# Reading the interface between a minibinder and precorrin-6A reductase

The target is precorrin-6A reductase from Marinilabiliales, possibly a single domain of it: MIWIIGGTSDANKIADLLLNKGHQLLLSTTTSYGTHLAQKENIHIIQQQLNCDDMQKLISNYRIKTVIDASHPFAAEVSENAIKASNEEGTLYLRYERAPLKFDHVNYYHTYNEVIQSLKETHGNIMLTIGSKNVPLFNELSQRIVARVLPVIKSIEQCEQAGLKAHQVLAMKGLVNMDTNMALFKEYNIQHLVSKDSGEAGGLKEKVEAAQRLGIQVHLLKRPSVTYPNVFHCYPDILAQI

The starting design is a 65-residue minibinder: MTEEELRELLRHLLGFAGDVPDPEILEINPISDDVKTAIVRVGPDRDLVLYIDDDGEVLDIEFSS

Folding the sequences together gives this model.
């Protein structure tokens, strides 16, 4: 039996491909997304949060021979637990994820402190598109900052805490197209963009491309890192392991 | 941000902007300490899964097939 750790569209597609090859599957998810597969034969669906002990029991009880981890990269704890449980049970662990977006001429960082230290050596206005929680960390640069945050009181208060004046706070929705990003960068005379290294559909591409068309320096905070033993970025490659 | 505040914000982001005429928020679930999923119905048999941080930033979107 093959266990797919799901909650993504890729997990559902991998499940379909394996079912068409005649495999017996267990699919786990924490949401209702992908549970429509329960109508197919040879698949059992578990909708539940699983800790490492739960995962070990599941491997043993279902006699799982292979774990395919196709969970979203932001579910880092799920993946870490699955790696540990598979290792403890002596079960083959395979990771599927889409290849991360790669941008040329972008600066990558592991921490906001690294971003801040780098920006101290530069000039010009900085747009933060990192939400409001970490805006106070940029206090030393507050005179250069425009913070784009959600239009909620808590977000505005956190920007004030960082020393920002009212005209430095751009309270609006986060998902905007390239033309809107470019217009905002021009209006505020932006030379630096700080953003999280989010997924392709999270609006990151629109921000980065708009910035680069205007010659703006881009600074990306990397998403959390998990060390995966066996990573695959396309369906044929991971299916060849089974 | 409370779940109720997040629900209201998602309705404004999806409905007020005119992109989704009748959005329905089906579920909100944590996937980590600082990221949640929100499942939103945007039409007949069409659901989105939004990945949203504590600040309400949309980090990623999954579409139903």
């Amino acid at each position: 039996m093959i266990w797919i750790i799901g909650g993504t569209s890729d997990a559902n597609k991998i499940a379909d491909l394996l079912l068409n090859k005649g495999h017996q599957l267990l699919l786990s998810t924490t949401t209702s997304y992908g549970t429509h597969l329960a109508q197919k034969e040879n698949i059992h669906i578990i909708q539940q949060q699983l800790n490492c002990d739960d995962m070990q029991k599941l491997i043993s009880n279902y006699r799982i021979k292979t774990v395919i981890d196709a969970s979203h990269p932001f579910a880092a704890e799920v993946s870490e637990n699955a790696i540990k449980a598979s290792n403890e049970e002596g079960t083959l662990y395979l990771r599927y994820e889409r290849a991360p977006l790669k941008f040329d001429h972008v600066n990558y960082y592991h921490t906001y402190n690294e971003v801040i230290q780098s920006l101290k050596e530069t000039h010009g206005n900085i747009m933060l598109t990192i939400g409001s929680k970490n805006v106070p960390l940029f206090n030393e640069l507050s005179q250069r900052i425009v913070a784009r945050v959600l239009p909620v009181i808590k977000s505005i208060e956190q920007c004030e805490q960082a020393g920002l004046k009212a005209h430095q706070v751009l309270a609006m929705k986060g998902l905007v197209n390239m033309d809107t990003n470019m217009a905002l960068f021009k209006e505020y005379n932006i030379q630096h963009l700080v953003s999280k290294d989010s997924g392709e559909a999270g609006g990151l591409k629109e921000k980065v491309e708009a910035a680069q068309r205007l010659g703006i320096q881009v600074h990306l905070l990397k998403r959390p890192s998990v060390t995966y033993p066996n990573v695959f970025h396309c369906y044929p490659d991971i299916l060849a392991q089974i | 941000m409370t779940e109720e505040e997040l629900r209201e914000l998602l309705r404004h982001l999806l409905g007020f902007a005119g992109d989704v005429p009748d959005p329905e928020i089906l579920e909100i679930n944590p996937i980590s300490d600082d990221v949640k999923t929100a499942i939103v119905r945007v039409g007949p048999d069409r659901d989105l899964v939004l990945y949203i941080d504590d600040d309400g930033e949309v980090l990623d979107i999954e579409f139903s097939s």

All structures and binding outcomes described here are computed predictions, not measurements.

The target site consists mostly of loops, with aromatic rings at Tyr33, His72 and Phe74, positive charges at Arg98, Lys133 and Lys196, and exposed backbone around Gly199. The binder meets it with four strands, while its first helix rests against target Leu150 and Lys173. Each trial makes two mutations in the running best, which at first is the starting design.

## The helix and the strands

Would changing alanine 17 to isoleucine and aspartate 53 to leucine weaken binding or strengthen it? Probably neither: the prediction is roughly equal, and the starting design stays. Ile17 fits against target Lys173, which alanine hardly reaches, while Leu53 trades a salt bridge with target Lys196 for simple packing. Binder Asp34 takes up that salt bridge, which may cushion the loss.

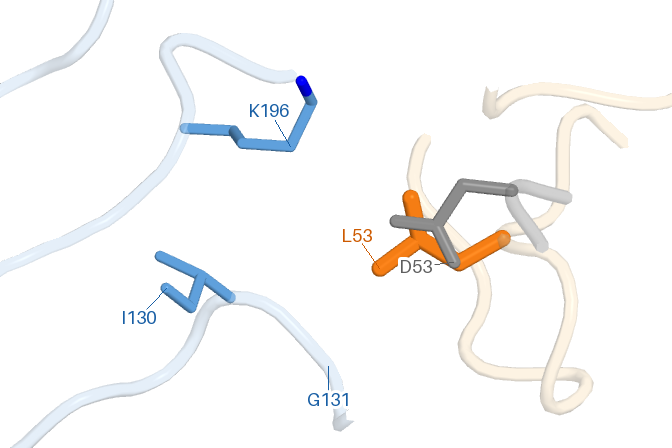
Aspartate 53 to leucine near target Lys196, with the old side chain gray, the new one orange and target residues blue. Dashes in these pictures mark polar contacts in a single prediction; some don't hold up in repeat predictions, and the text doesn't count them.

Would serine 32 to glutamine, with tyrosine 51 to tryptophan, make the binder better? The prediction says yes, and both enter the running best. Serine only grazes target Phe74, whereas the longer glutamine hydrogen-bonds to the backbone of target Ala76 and Glu77. The larger ring at 51 stays on target His72 and also reaches Thr8. Either mutation could supply the gain.

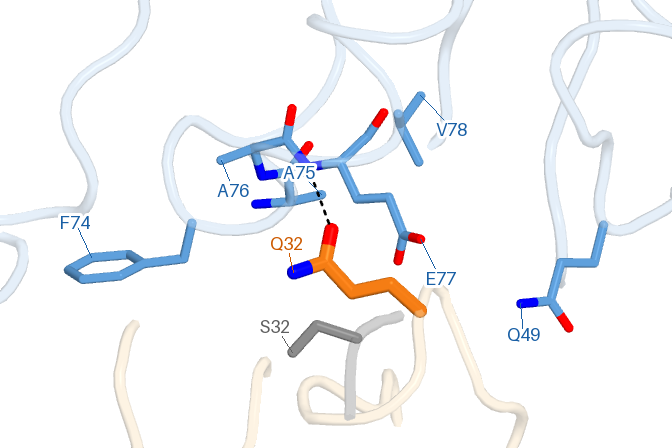
Serine 32 to glutamine beside target Ala75, Ala76 and Glu77.

Which binds more strongly, the running best or a variant changing aspartate 55 to asparagine and glutamate 62 to lysine? The running best is predicted to win by far, and the variant cannot be placed reliably. Binder Asp55 normally bonds to the backbone of target Lys133, while Glu62 bonds to target Ser9 and Tyr33 and pairs with Arg98. A lysine facing that arginine plausibly turns attraction into repulsion.

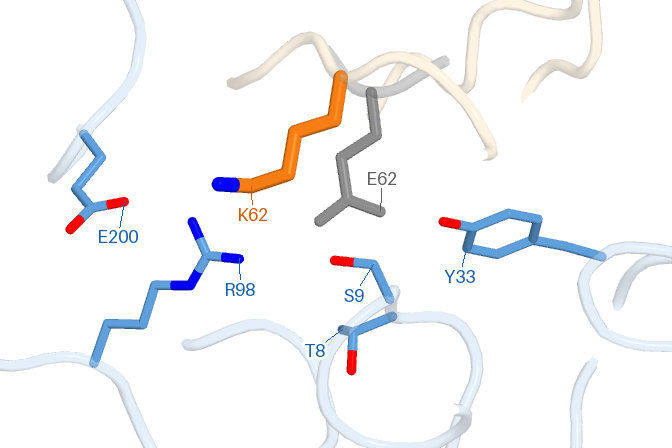
Glutamate 62 to lysine with target Ser9, Tyr33 and Arg98.

Does isoleucine 31 to leucine, with glutamate 57 to methionine, favor or disfavor binding? It is predicted to do neither, so the pair is not kept. Leu31 rests on target Ala75 as isoleucine does, though without the backbone hydrogen bond to target Gln49. Residue 57 only skims the target in either form, which may explain its tolerance.

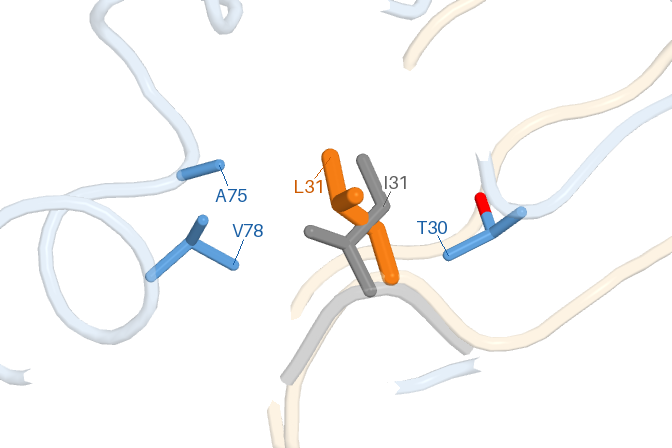
Isoleucine 31 to leucine near target Thr30, Ala75 and Val78.

## The fourth strand and the first

What should we expect from leucine 9 to methionine and glutamate 62 to tyrosine? Predicted binding is impaired. Met9 adds contact with target Val152, and Tyr62 lies against target Tyr33 and bonds to the backbone of Gly7. However, the bonds to target Ser9 and the salt bridge with Arg98 disappear, suggesting that a neutral ring is a poor substitute for this carboxylate.

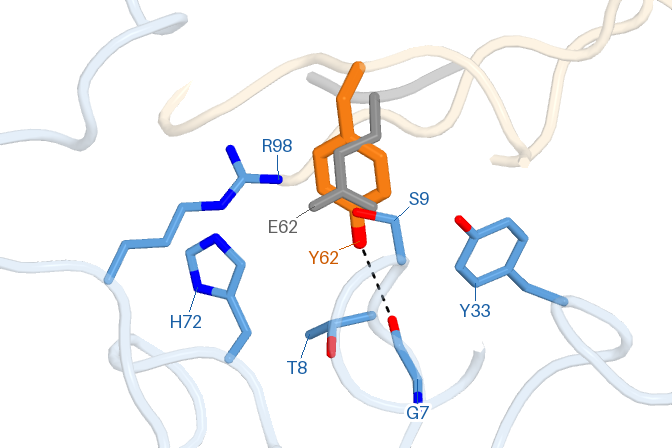
Glutamate 62 to tyrosine among target Gly7, Ser9, Tyr33 and Arg98.

With asparagine 29 to leucine and aspartate 60 to glutamate, would the binder hold on more firmly? No, less firmly, as modelled. Leu29 exchanges a hydrogen bond to the backbone of target Thr30 for packing against Thr31. Glu60 keeps its bond to target His72 and gains a salt bridge with Arg98, but also approaches target Glu200. Repulsion between those acids may outweigh the new attraction.

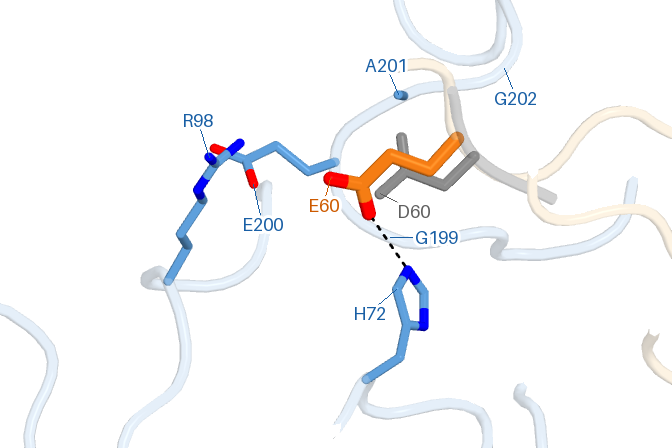
Aspartate 60 to glutamate near target His72, Arg98 and Glu200.

Would glutamate 27 to aspartate and leucine 59 to isoleucine give weaker or stronger binding? Much weaker is the prediction, with no dependable bound arrangement. Binder Glu27 bonds to the side chain and backbone of target Ser32, which a shorter acid might not reach. Binder Leu59 touches target Phe74 and bonds backbone to backbone with Gly199, where isoleucine's earlier branch might fit awkwardly. Neither explanation can be singled out.

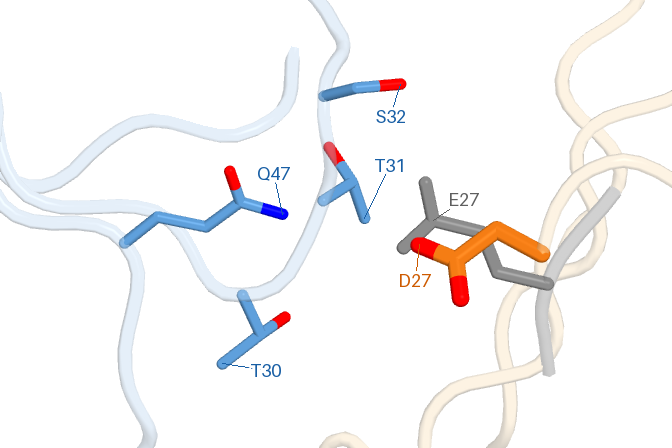
Glutamate 27 to aspartate beside target Thr31 and Ser32.

How does asparagine 29 to valine, with leucine 59 to methionine, rank against the running best? The variant is predicted to bind far more strongly and becomes the running best. Val29 settles against target Thr31, giving up the bond to Thr30. Met59 preserves the contacts with target Phe74 and Gly199. Its flexible, unbranched chain may fit better, but the contacts alone do not explain so large a gain.

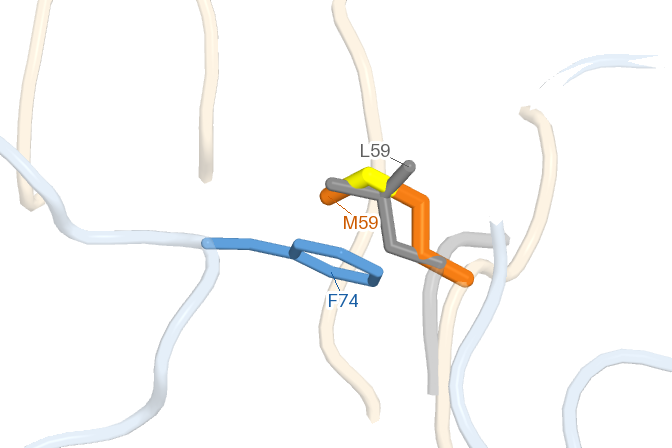
Leucine 59 to methionine beside target Phe74.

Do glutamine 32 to lysine and isoleucine 61 to tryptophan help or hinder binding? They are predicted to hinder it. Trp61 stays against target Ala201 and adds a hydrogen bond to its backbone. Lys32, however, loses the bonds to the backbone of target Ala76 and Glu77. Unlike glutamine, a charged lysine side chain cannot accept hydrogen bonds, which may matter here.

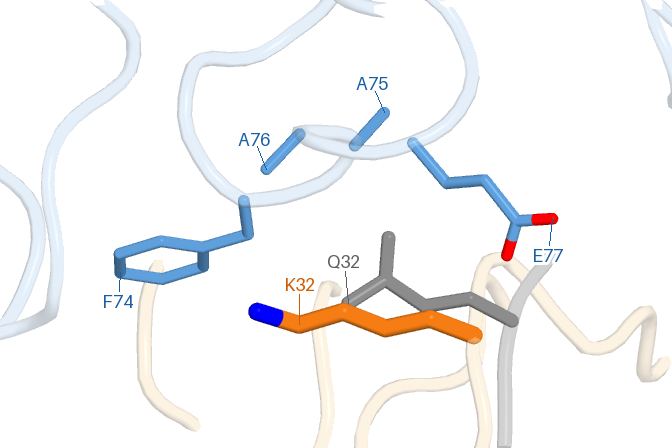
Glutamine 32 to lysine near target Phe74, Ala76 and Glu77.

## The loops and the face of the sheet

What is the expected outcome of aspartate 53 to asparagine and serine 64 to proline? Computed binding falls below the running best. Asn53 loses the salt bridge with target Lys196, Pro64 draws away from target Tyr33, and binder Asp55 loses its bond to target Ser132. Since leucine at 53 is tolerated in the first trial, the missing charge may not be the whole explanation.

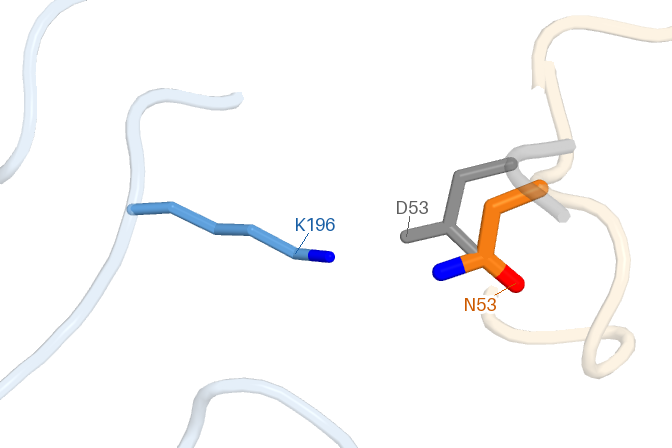
Aspartate 53 to asparagine beside target Lys196.

Would isoleucine 31 to aspartate and valine 49 to aspartate tighten the binder's hold? No, the predicted hold is far looser. Asp31 abandons target Gln49 and Ala75. Asp49 leaves target Tyr33 and bonds to Thr31 and Ser32, while binder Glu27 loses contacts with those same residues. The new bonds may merely displace old ones, with the added cost of pulling a charge out of water.

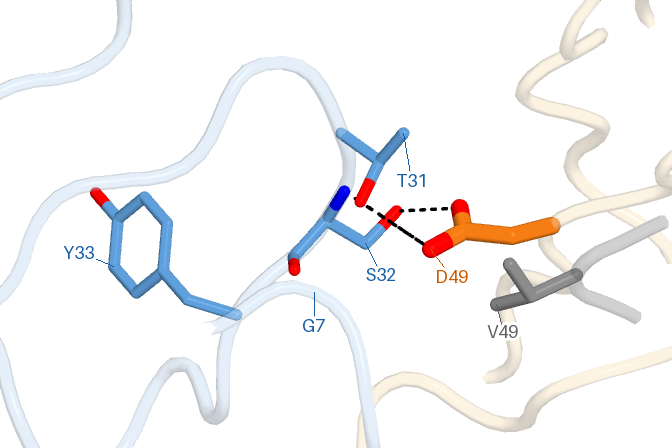
Valine 49 to aspartate near target Thr31, Ser32 and Tyr33.

Is binding weaker or stronger after leucine 9 to alanine and glutamine 32 to glycine? Weaker, by prediction. Ala9 scarcely reaches target Val152, where leucine packs, and Gly32 has no side chain to bond to target Ala76 and Glu77. Both mutations remove contacts, so the cost may be shared.

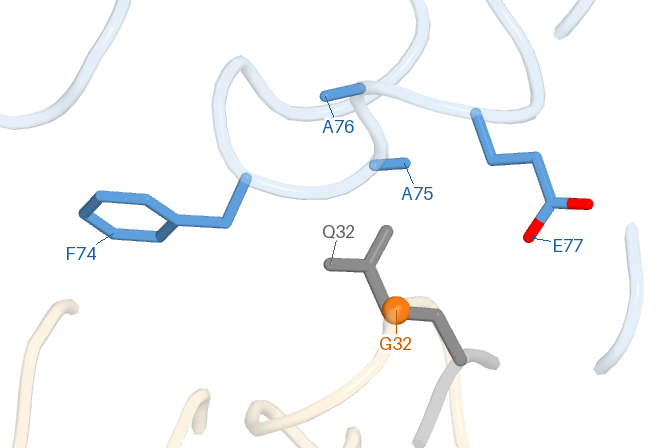
Glutamine 32 to glycine beside target Ala75, Ala76 and Glu77.

## Around target His72, Phe74 and Leu175

Would valine 35 to leucine and aspartate 60 to valine improve the binder? Probably not; the prediction is far worse. Leu35 makes fuller contact with target Phe74, but Val60 cannot reproduce aspartate's hydrogen bonds to target His72 and the backbone of Ala201. Leaving these polar groups without their partner seems the likelier source of harm.

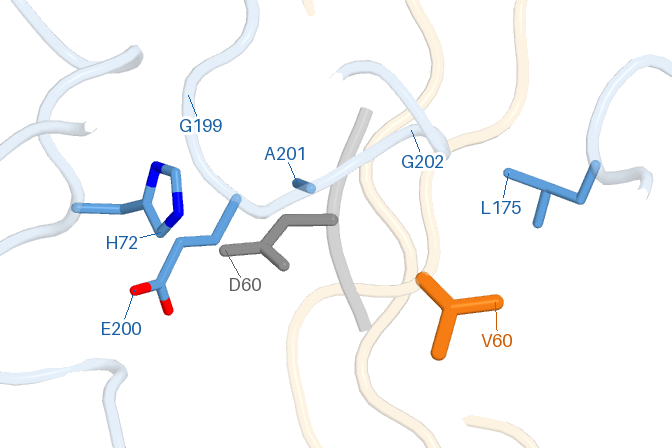
Aspartate 60 to valine among target His72, Gly199 and Ala201.

Which ranks higher, the running best or the variant with valine 35 to isoleucine and isoleucine 61 to methionine? The variant is predicted to bind more strongly, and both mutations are carried forward. Ile35 lies against target Phe74 and Arg223, where valine only brushes the ring. Met61 shifts from target Ala201 to Leu175. Binder Trp51 and Met59 also gain contacts, so closer packing across the sheet may be responsible.

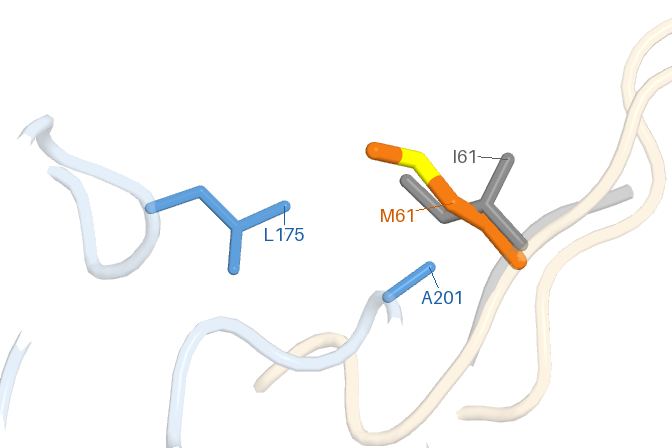
Isoleucine 61 to methionine with target Leu175 and Ala201.

Does valine 29 to proline, with valine 58 to leucine, work for or against binding? It is predicted to work heavily against it. Pro29 still touches target Thr31, though no longer Thr30, and Leu58 stays on target Leu175. Farther away, binder Gln32 loses its bonds to target Ala76 and Glu77. Proline suits strands poorly and may distort the one carrying that glutamine.

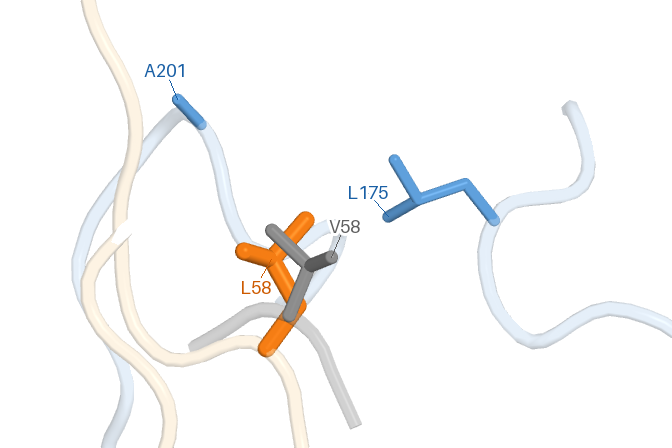
Valine 58 to leucine near target Leu175 and Ala201.

What should follow from leucine 9 to methionine and aspartate 60 to asparagine? Binding is expected to weaken. Met9 moves from target Val152 to Leu150. Asn60 retains the hydrogen bonds to target His72 and Ala201 but no longer packs against the histidine, and binder Ser65 loses its backbone bonds to target Asn12 and Tyr33. Matching aspartate's hydrogen bonds may therefore not be enough.

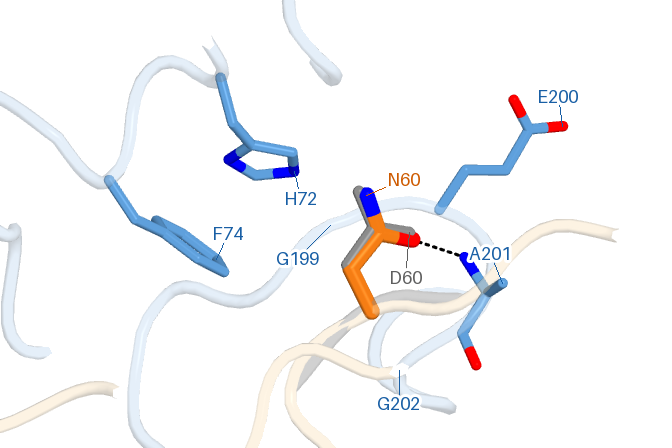
Aspartate 60 to asparagine among target His72, Gly199 and Ala201.

Would the binder grip more firmly with methionine 59 to aspartate and aspartate 60 to glutamine? No, far less firmly, as computed. Asp59 gains a hydrogen bond to target His72 and a salt bridge with Arg223, but gives up packing against Lys196 and Ser198. Gln60 keeps target His72 while losing Gly199 and Ala201. Placing a charge against target Phe74 may cost more than the new bonds repay.

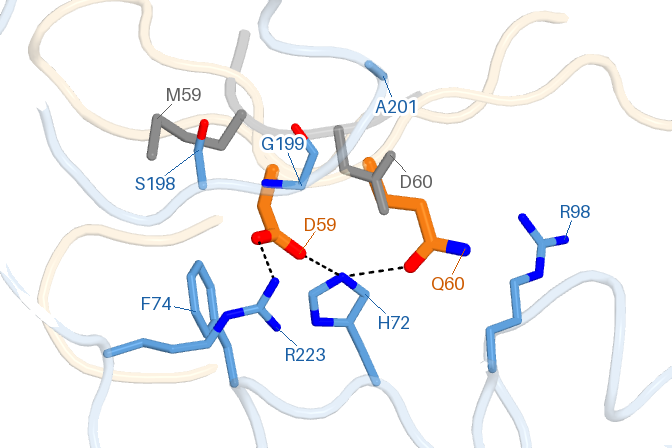
Methionine 59 to aspartate and aspartate 60 to glutamine near target His72, Phe74 and Arg223.

Would methionine 59 to isoleucine and glutamate 62 to arginine strengthen binding or weaken it? They are predicted to weaken it greatly. Ile59 keeps target Phe74 and Gly199 but loses Lys196 and Ser198. Arg62 pairs with target Asp10, yet drops the bonds to Ser9 and Tyr33 and sits close to the positive Arg98. Reduced packing and charge repulsion may both contribute.

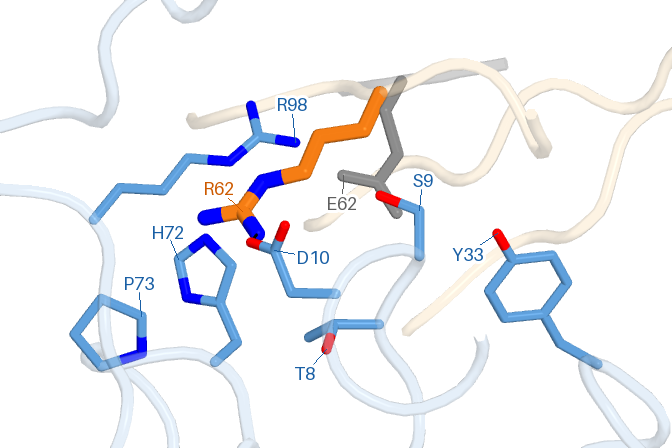
Glutamate 62 to arginine near target Ser9, Asp10 and Arg98.

## The whole interface

The best design overall carries Val29, Gln32, Ile35, Trp51, Met59 and Met61. It is predicted to bind far better than the start, with a confidently modelled interface.

Its sequence is: MTEEELRELLRHLLGFAGDVPDPEILEIVPIQDDIKTAIVRVGPDRDLVLWIDDDGEVMDMEFSS

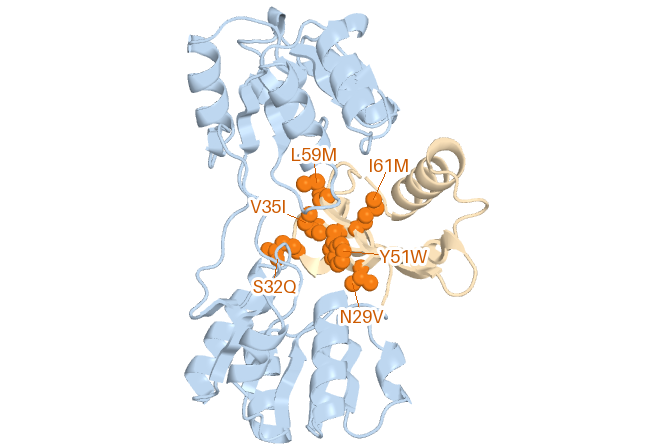
The final complex, with the target pale blue, the binder pale orange and side chains that differ from the start as orange spheres.

The predictions favor a binder whose polar side chains match the site in length and charge. Binder Asp60 bonds to target His72 and Ala201, Glu62 to target Ser9, Tyr33 and Arg98, and Glu27 to target Ser32. Binder Gln32 offers an amide to the backbone of target Ala76 and Glu77. Every variant replacing one of these fares worse, although each carries a second mutation.

Around them, the predictions favor hydrophobic packing: valine at 29 against target Thr31, isoleucine at 35 and tryptophan at 51 around target Phe74, and flexible methionines at 59 and 61 against target Phe74 and Leu175 respectively. These arrive in paired mutations, so none earns sole credit. Binder positions 17 and 57 appear more forgiving.

The predictions argue against a positive or aromatic residue at 62, a longer or neutral one at 60, a shorter acid at 27, proline at 29, isoleucine at 59, and aspartate at the hydrophobic positions 31, 49 and 59. On this target, a new salt bridge appears to be a poor trade for established packing and hydrogen bonds to the backbone.